Substitutions in a nanobody designed against an antibiotic biosynthesis monooxygenase

The starting design was a nanobody (VHH) modelled against an antibiotic biosynthesis monooxygenase from Actinomycetota, or possibly one domain of it. Residues are numbered sequentially along each chain, not by an antibody scheme. All structures and binding outcomes here were computed, not measured.

Target sequence: MAVICTVRIPHDLEKVQQVEADNAEVMQAIMAAAQKYMTGHRRTARDGEVMDLDEFASREDYDAFIAEAAPSIRRYGELLGAPAQDTVYTVVEGG

Starting binder sequence: DVQLQASGGGSVQAGGSLRLSCVASQNLTSFSLVGWYRQVPGSQRERVALIYNDLTQLAGSVEGRFTISRDNAKNSIYLQMNNLKPEDSAVYYCRALGSRNYWGQGTQVTVSS

The binder lay across a helix and a strand of the target. Its CDR2 covered helical residues A24, Q28, M31 and A32, while binder L33, Y37, R47, L50 and R95 gathered around target Q35. CDR3 followed the strand from target T39 to R42, with binder G98 and N101 pairing backbone to backbone with H41 and T39.

Round 1. L33F replaced a CDR1 leucine that packed against target Q35. The predicted binding outlook was positive, and the variant became the running best. F33 retained the Q35 contact, and its broader ring may have covered this part of the helix more fully.

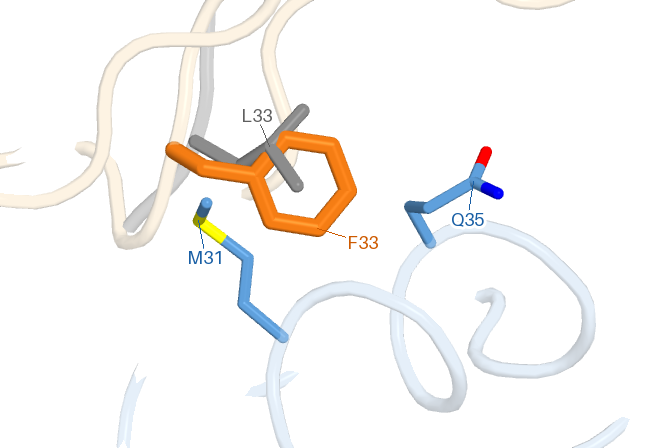
L33F beside target M31 and Q35, with the old side chain gray, the new one orange and target residues blue. These views use one predicted model apiece and draw its polar contacts as dashes; the text counts only contacts that most of the models share.

Round 2. Y52F, G98A and N101S altered a CDR2 tyrosine resting on target M27 and M31 and the two CDR3 residues paired with the strand. Scoring suggested poorer predicted binding, and the set was dropped. Both backbone pairings survived, but F52 shifted to target M31, A34 and H41, and S101 lacked asparagine's packing on T39. No single substitution could be blamed.

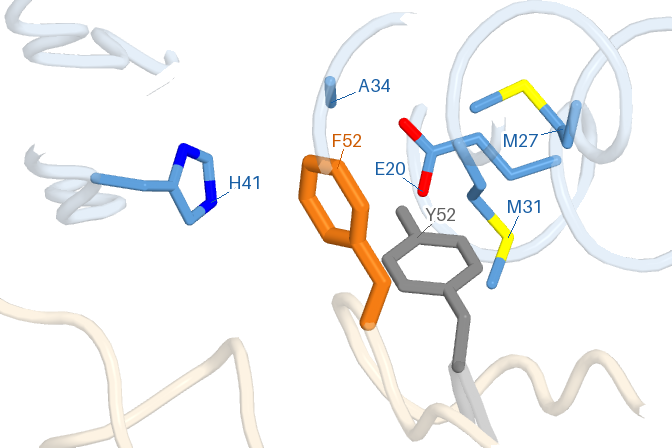
Y52F with target E20, M27, M31, A34 and H41.

Round 3. L50S, R95M, G98T and N101Q changed the leucine on target M31 and Q35, the arginine hydrogen-bonded to the Q35 and M38 backbone, and both strand-pairing residues. Afterward, the binder was expected to bind far more loosely. No reliable pose emerged. Serine offers little hydrophobic surface and methionine cannot replace arginine's hydrogen bonds, so both sides of the interface may have suffered.

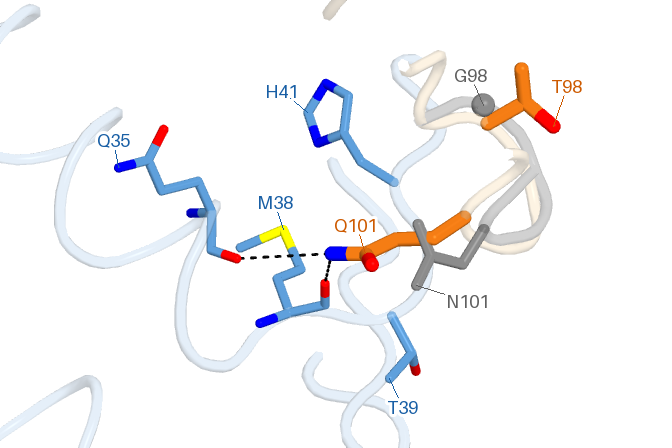
N101Q and G98T with target Q35, M38, T39 and H41.

Round 4. S32N, L50W, L55V and Q57W were combined. Binder S32 had hydrogen-bonded to target H41, L50 had packed on M31 and Q35, L55 on A24 and Q28, and Q57 had bonded to the Q28 backbone. The predicted outlook was strongly negative. N32 only grazed H41, W50 exchanged Q35 for Q28, V55 kept its partners, and W57 found no stable contact. The two lost hydrogen bonds plausibly contributed.

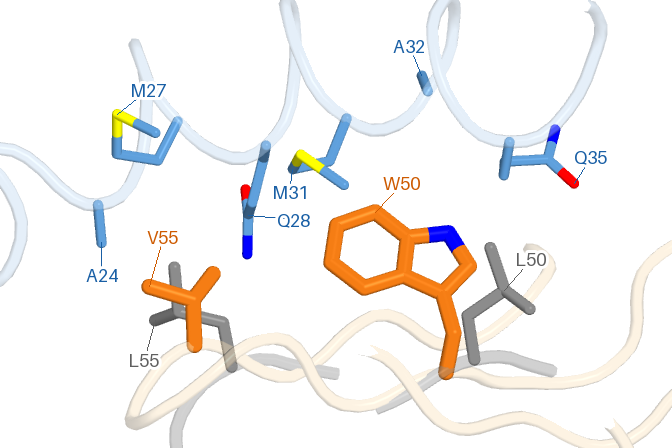
L55V and L50W with target A24, M27, Q28, M31, A32 and Q35.

Round 5. G98S added a side chain to the glycine paired with target H41. Scoring pointed to poorer predicted binding, so glycine stayed. The backbone bond persisted, while binder F33 moved from target Q35 to A34. A hydroxyl may be awkward beside the strand, but the contacts gave no clear explanation.

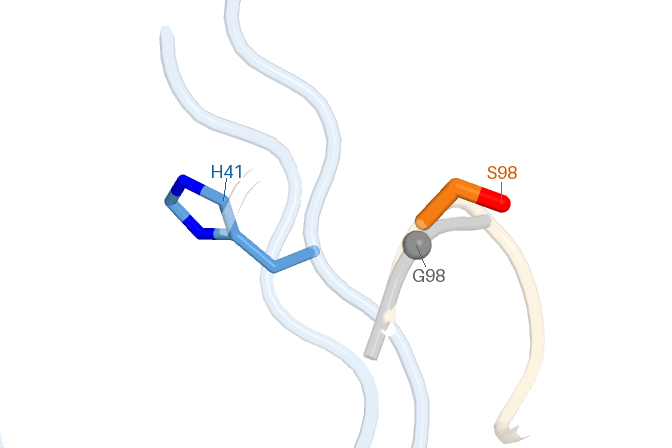
G98S beside target H41.

Round 6. I51L changed a CDR2 residue with no lasting target contact. After this substitution, the binder was expected to bind about as before, and isoleucine was retained. L51 also stayed clear of the target, and binder Y52 lost its contact with target M27 at little apparent cost.

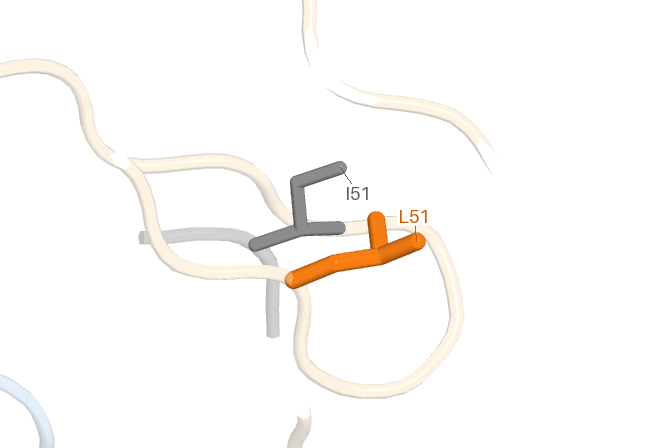
I51L, with no target residue near enough to draw.

Round 7. Y52N, R95H, G98Y and S99Y replaced the tyrosine on target M27 and M31, the arginine bonded to Q35 and M38, the glycine paired with H41 and the serine against R42. The predicted outlook was sharply negative. The complex could not be modelled with confidence. Adjacent tyrosines may have crowded the strand, and histidine probably lacked arginine's reach.

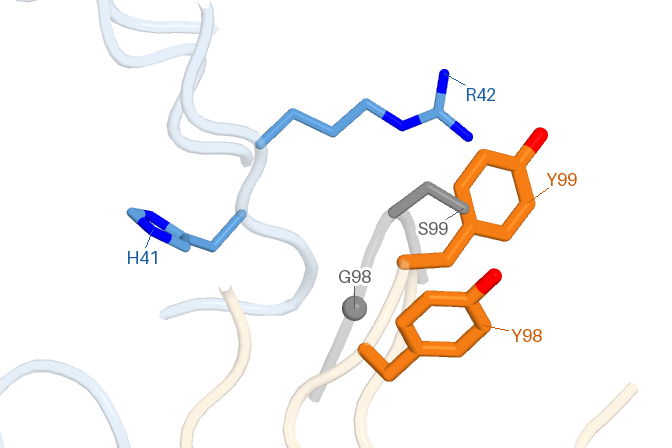
S99Y and G98Y with target H41 and R42.

Round 8. D54S, G98A, S99D and R100G came together. Binder D54 had no regular partner, G98 paired with target H41, S99 packed on R42, and R100 brushed T39 and G40. Scoring suggested better predicted binding, and all four were carried forward. A98 kept the pairing, D99 lay against R42, and S54 and G100 grazed A21 and T39. Binder F33 and L55 gained target A34 and M31, respectively. A more negative CDR3 may have suited the positively charged R42, although no substitution was isolated.

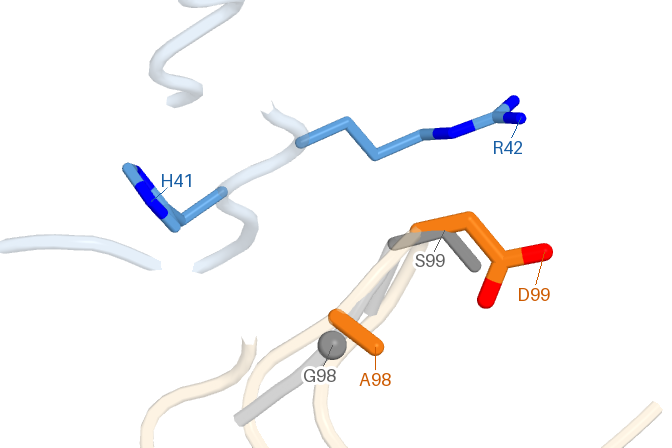
S99D and G98A with target H41 and R42.

Round 9. V34M and N53G changed two residues without steady target contacts, and N101S shortened the asparagine that paired with and packed on target T39. The binder was then expected to bind tighter, and this became the running best. M34 and G53 still lacked contacts, and S101 kept only the backbone bond. The contacts did not account for the gain, which may have reflected altered loop shape.

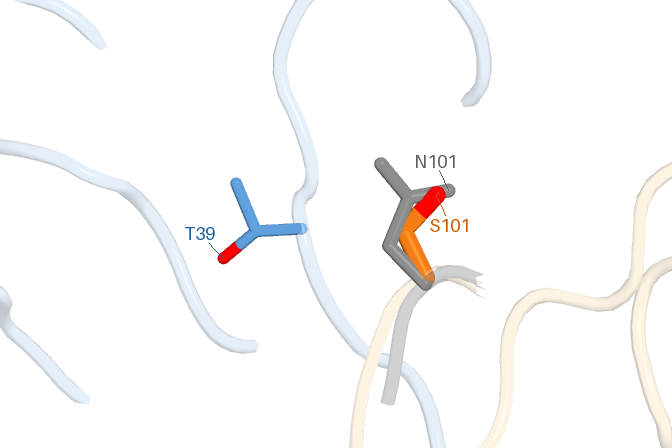
N101S beside target T39.

Round 10. Y52F alone removed the hydroxyl from a tyrosine that, in the running best, now hydrogen-bonded to target H41 and R43 and packed on H41. The predicted outlook was negative, and tyrosine stayed. F52 packed against M31, H41 and R43 but could form neither bond, suggesting that ring packing did not compensate for the hydroxyl.

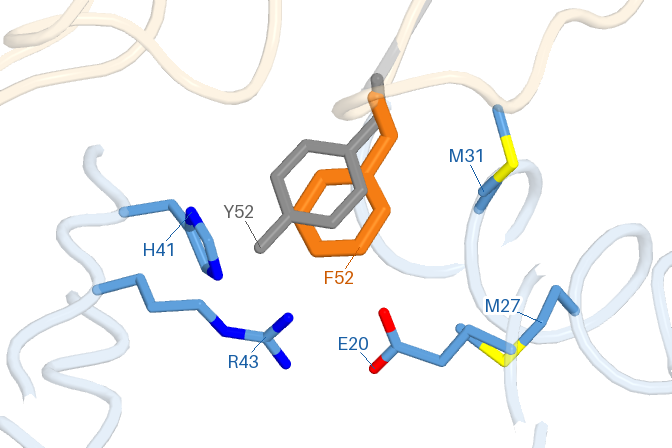
Y52F with target E20, M27, M31, H41 and R43.

Round 11. S32L, Q57E, D99G and G100R replaced a serine now without stable contacts, the glutamine doubly hydrogen-bonded to target Q28, and two residues lightly touching R42 and E55, and T39 and G40, respectively. Scoring indicated much poorer predicted binding. L32 packed on H41 and the new CDR3 residues made only glancing contacts. E57, which lacks glutamine's amide donor, lost both bonds, and binder F31 left target L13, Q17 and R43. These losses, or the more positive CDR3, may have been responsible.

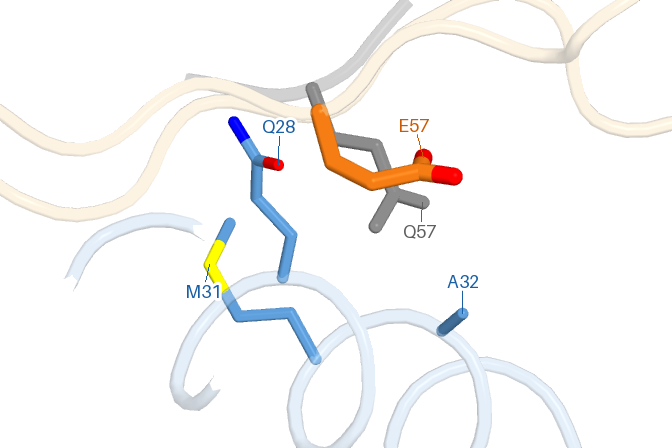
Q57E with target Q28, M31 and A32.

Round 12. T29L and L58F changed residues that did not engage the target, while Y52F again altered the tyrosine bonded to target H41 and R43. The binder was expected to bind more loosely, and the set was discarded. L29 and F58 found no partners, and F52 packed without hydrogen bonding. As in round 10, the missing hydroxyl was a likely cause.

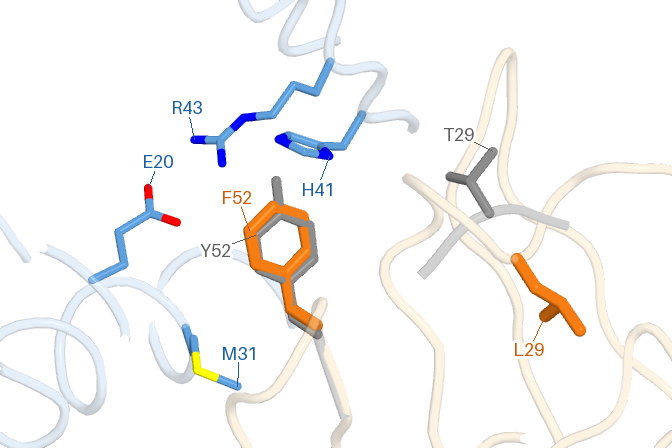
Y52F and T29L with target E20, M31, H41 and R43.

Round 13. F31Q, F33I and G100Y replaced the CDR1 rings lying on target L13, Q17 and R43 and on M31, A34 and Q35, plus the glycine near T39 and G40. The predicted outlook was strongly negative. Q31 and Y100 made only faint contacts, and I33 reached M31 alone. Binder Y52 and Q57 each lost a hydrogen bond, so reduced CDR1 packing may have unsettled CDR2 as well.

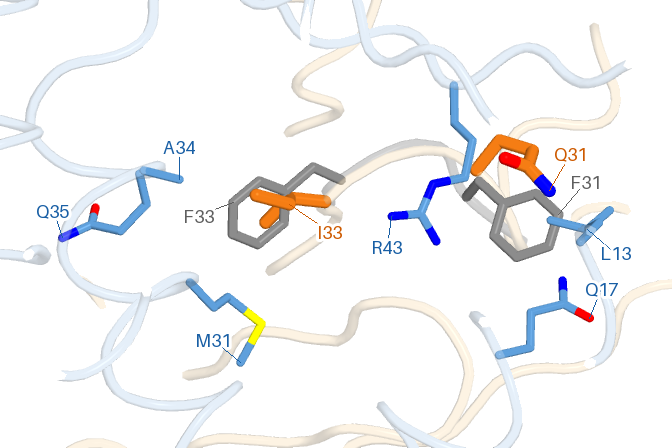
F31Q and F33I with target L13, Q17, M31, A34, Q35 and R43.

Round 14. F33L, Q57L and A98G changed the ring on target M31, A34 and Q35, the glutamine bonded to Q28, and the alanine paired with H41. Scoring suggested essentially unchanged predicted binding, and the running best stood. L33 and G98 preserved their predecessors' contacts, while L57 only packed, on Q28 and A32. Binder F31 disengaged, but binder S32 gained hydrogen bonds to target H41, perhaps offsetting the losses.

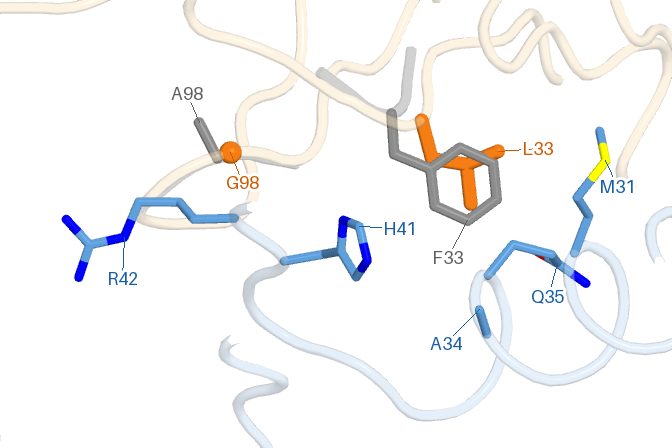
F33L and A98G with target M31, A34, Q35, H41 and R42.

Round 15. F31P, L50Y and L97E replaced hydrophobic residues packed, respectively, on target L13, Q17 and R43, on M31 and Q35, and along M38 to H41. The binder was then expected to bind far more loosely. No dependable placement was found. Burying a charge against the strand was a plausible penalty, although proline or the bulkier tyrosine could also have interfered.

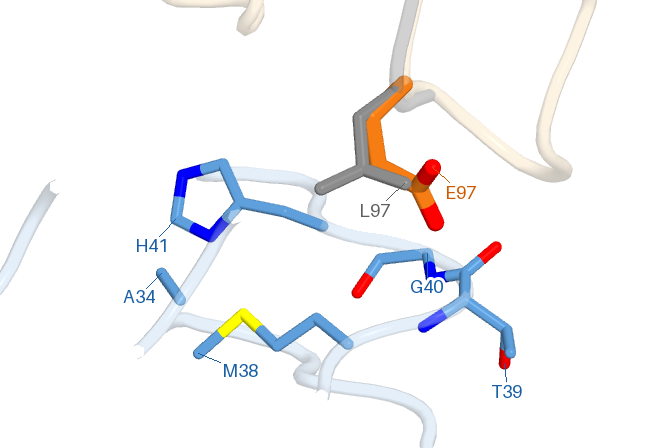
L97E laid onto the earlier design's pose, with target A34, M38, T39, G40 and H41.

Round 16. F31L, Q57G, D99I and S101N altered the ring on target L13, Q17 and R43, the glutamine bonded to Q28, the aspartate near R42 and E55, and the serine paired with T39. The predicted outlook was markedly negative. I99 packed on R42 and N101 kept the pairing, but L31 lost contact and G57 merely skimmed M31. Losing two holds on the target's helical surface at once probably mattered.

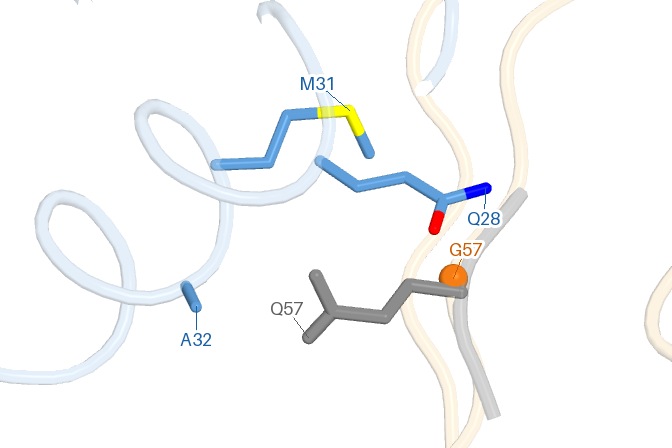
Q57G with target Q28, M31 and A32.

Round 17. T56V replaced a CDR2 threonine whose backbone hydrogen-bonded to target Q28. Scoring left predicted binding about unchanged, and threonine was kept. V56 formed the same bond, as expected for a similarly shaped residue interacting through its main chain.

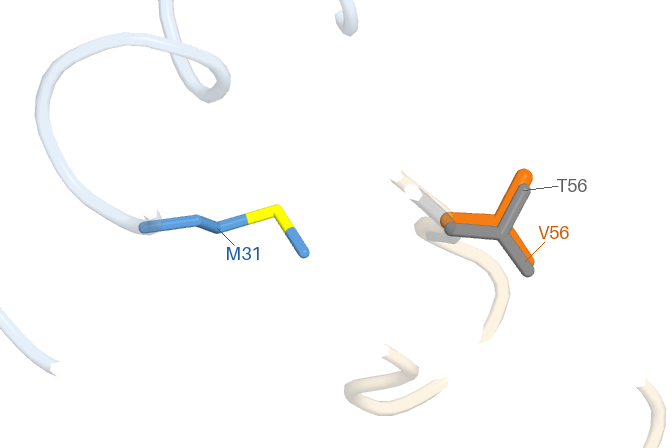
T56V near target M31.

Round 18. L55Y, L97Y and D99F changed the leucine spanning target E20, A24, M27 and M31, the leucine along M38 to H41, and the aspartate near R42 and E55. Afterward, the binder was expected to bind far more loosely. Its position on the target was uncertain, possibly because rings did not fit where the leucines had packed closely.

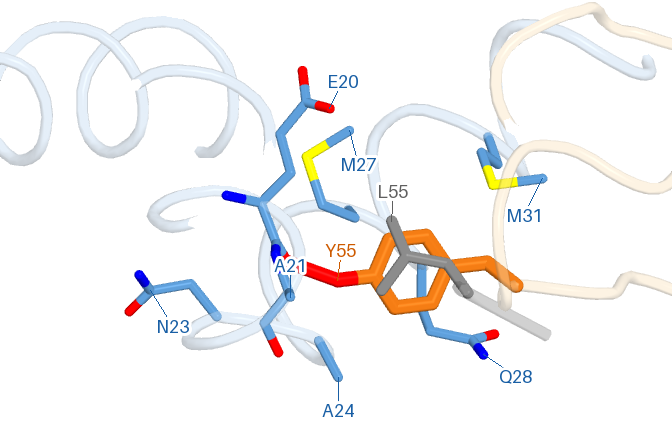
L55Y with target E20, A21, N23, A24, M27, Q28 and M31.

The best design overall came from round 9 and carried L33F, V34M, N53G, D54S, G98A, S99D, R100G and N101S. Its interface was modelled with confidence, and its predicted binding was far better than that of the starting design.

Final binder sequence: DVQLQASGGGSVQAGGSLRLSCVASQNLTSFSFMGWYRQVPGSQRERVALIYGSLTQLAGSVEGRFTISRDNAKNSIYLQMNNLKPEDSAVYYCRALADGSYWGQGTQVTVSS

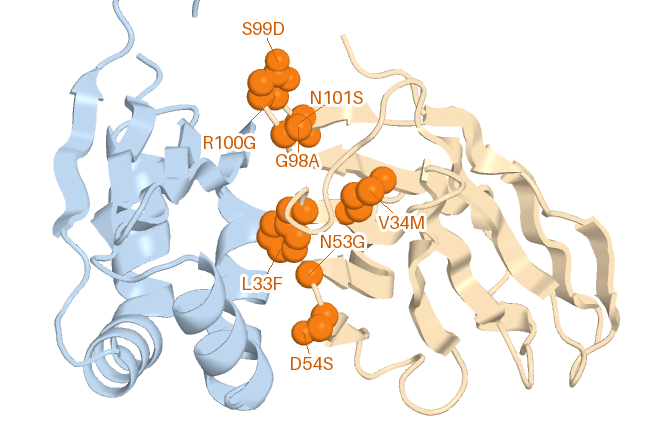
The final complex, with the target pale blue, the binder pale orange and side chains differing from the start as orange spheres.

Against the target's helical surface, the predictions favored hydrophobic packing: binder F31 on target L13 and Q17 and nearby R43, F33 on M31, A34 and Q35, L50 on M31 and Q35, and L55 from E20 to M31. Polar groups complemented this, with binder Y37 and R95 hydrogen-bonded to target Q35, and Q57 and the position 56 backbone bonded to Q28. Round 14 suggested some latitude at binder positions 31, 33 and 57 when other contacts compensated.

Along the strand, the predictions favored binder Y52 with its hydroxyl bonded to target H41 and R43, leucine at 97, and backbone pairing through alanine or glycine at 98 and a small residue at 101. An acidic residue at 99 and glycine at 100 may also have helped. Single substitutions argued against phenylalanine at 52 and serine at 98. Evidence from combinations alone also disfavored aromatic replacements for leucines 50, 55 and 97, charge at 97, bulky residues at 98 to 100, and loss of R95.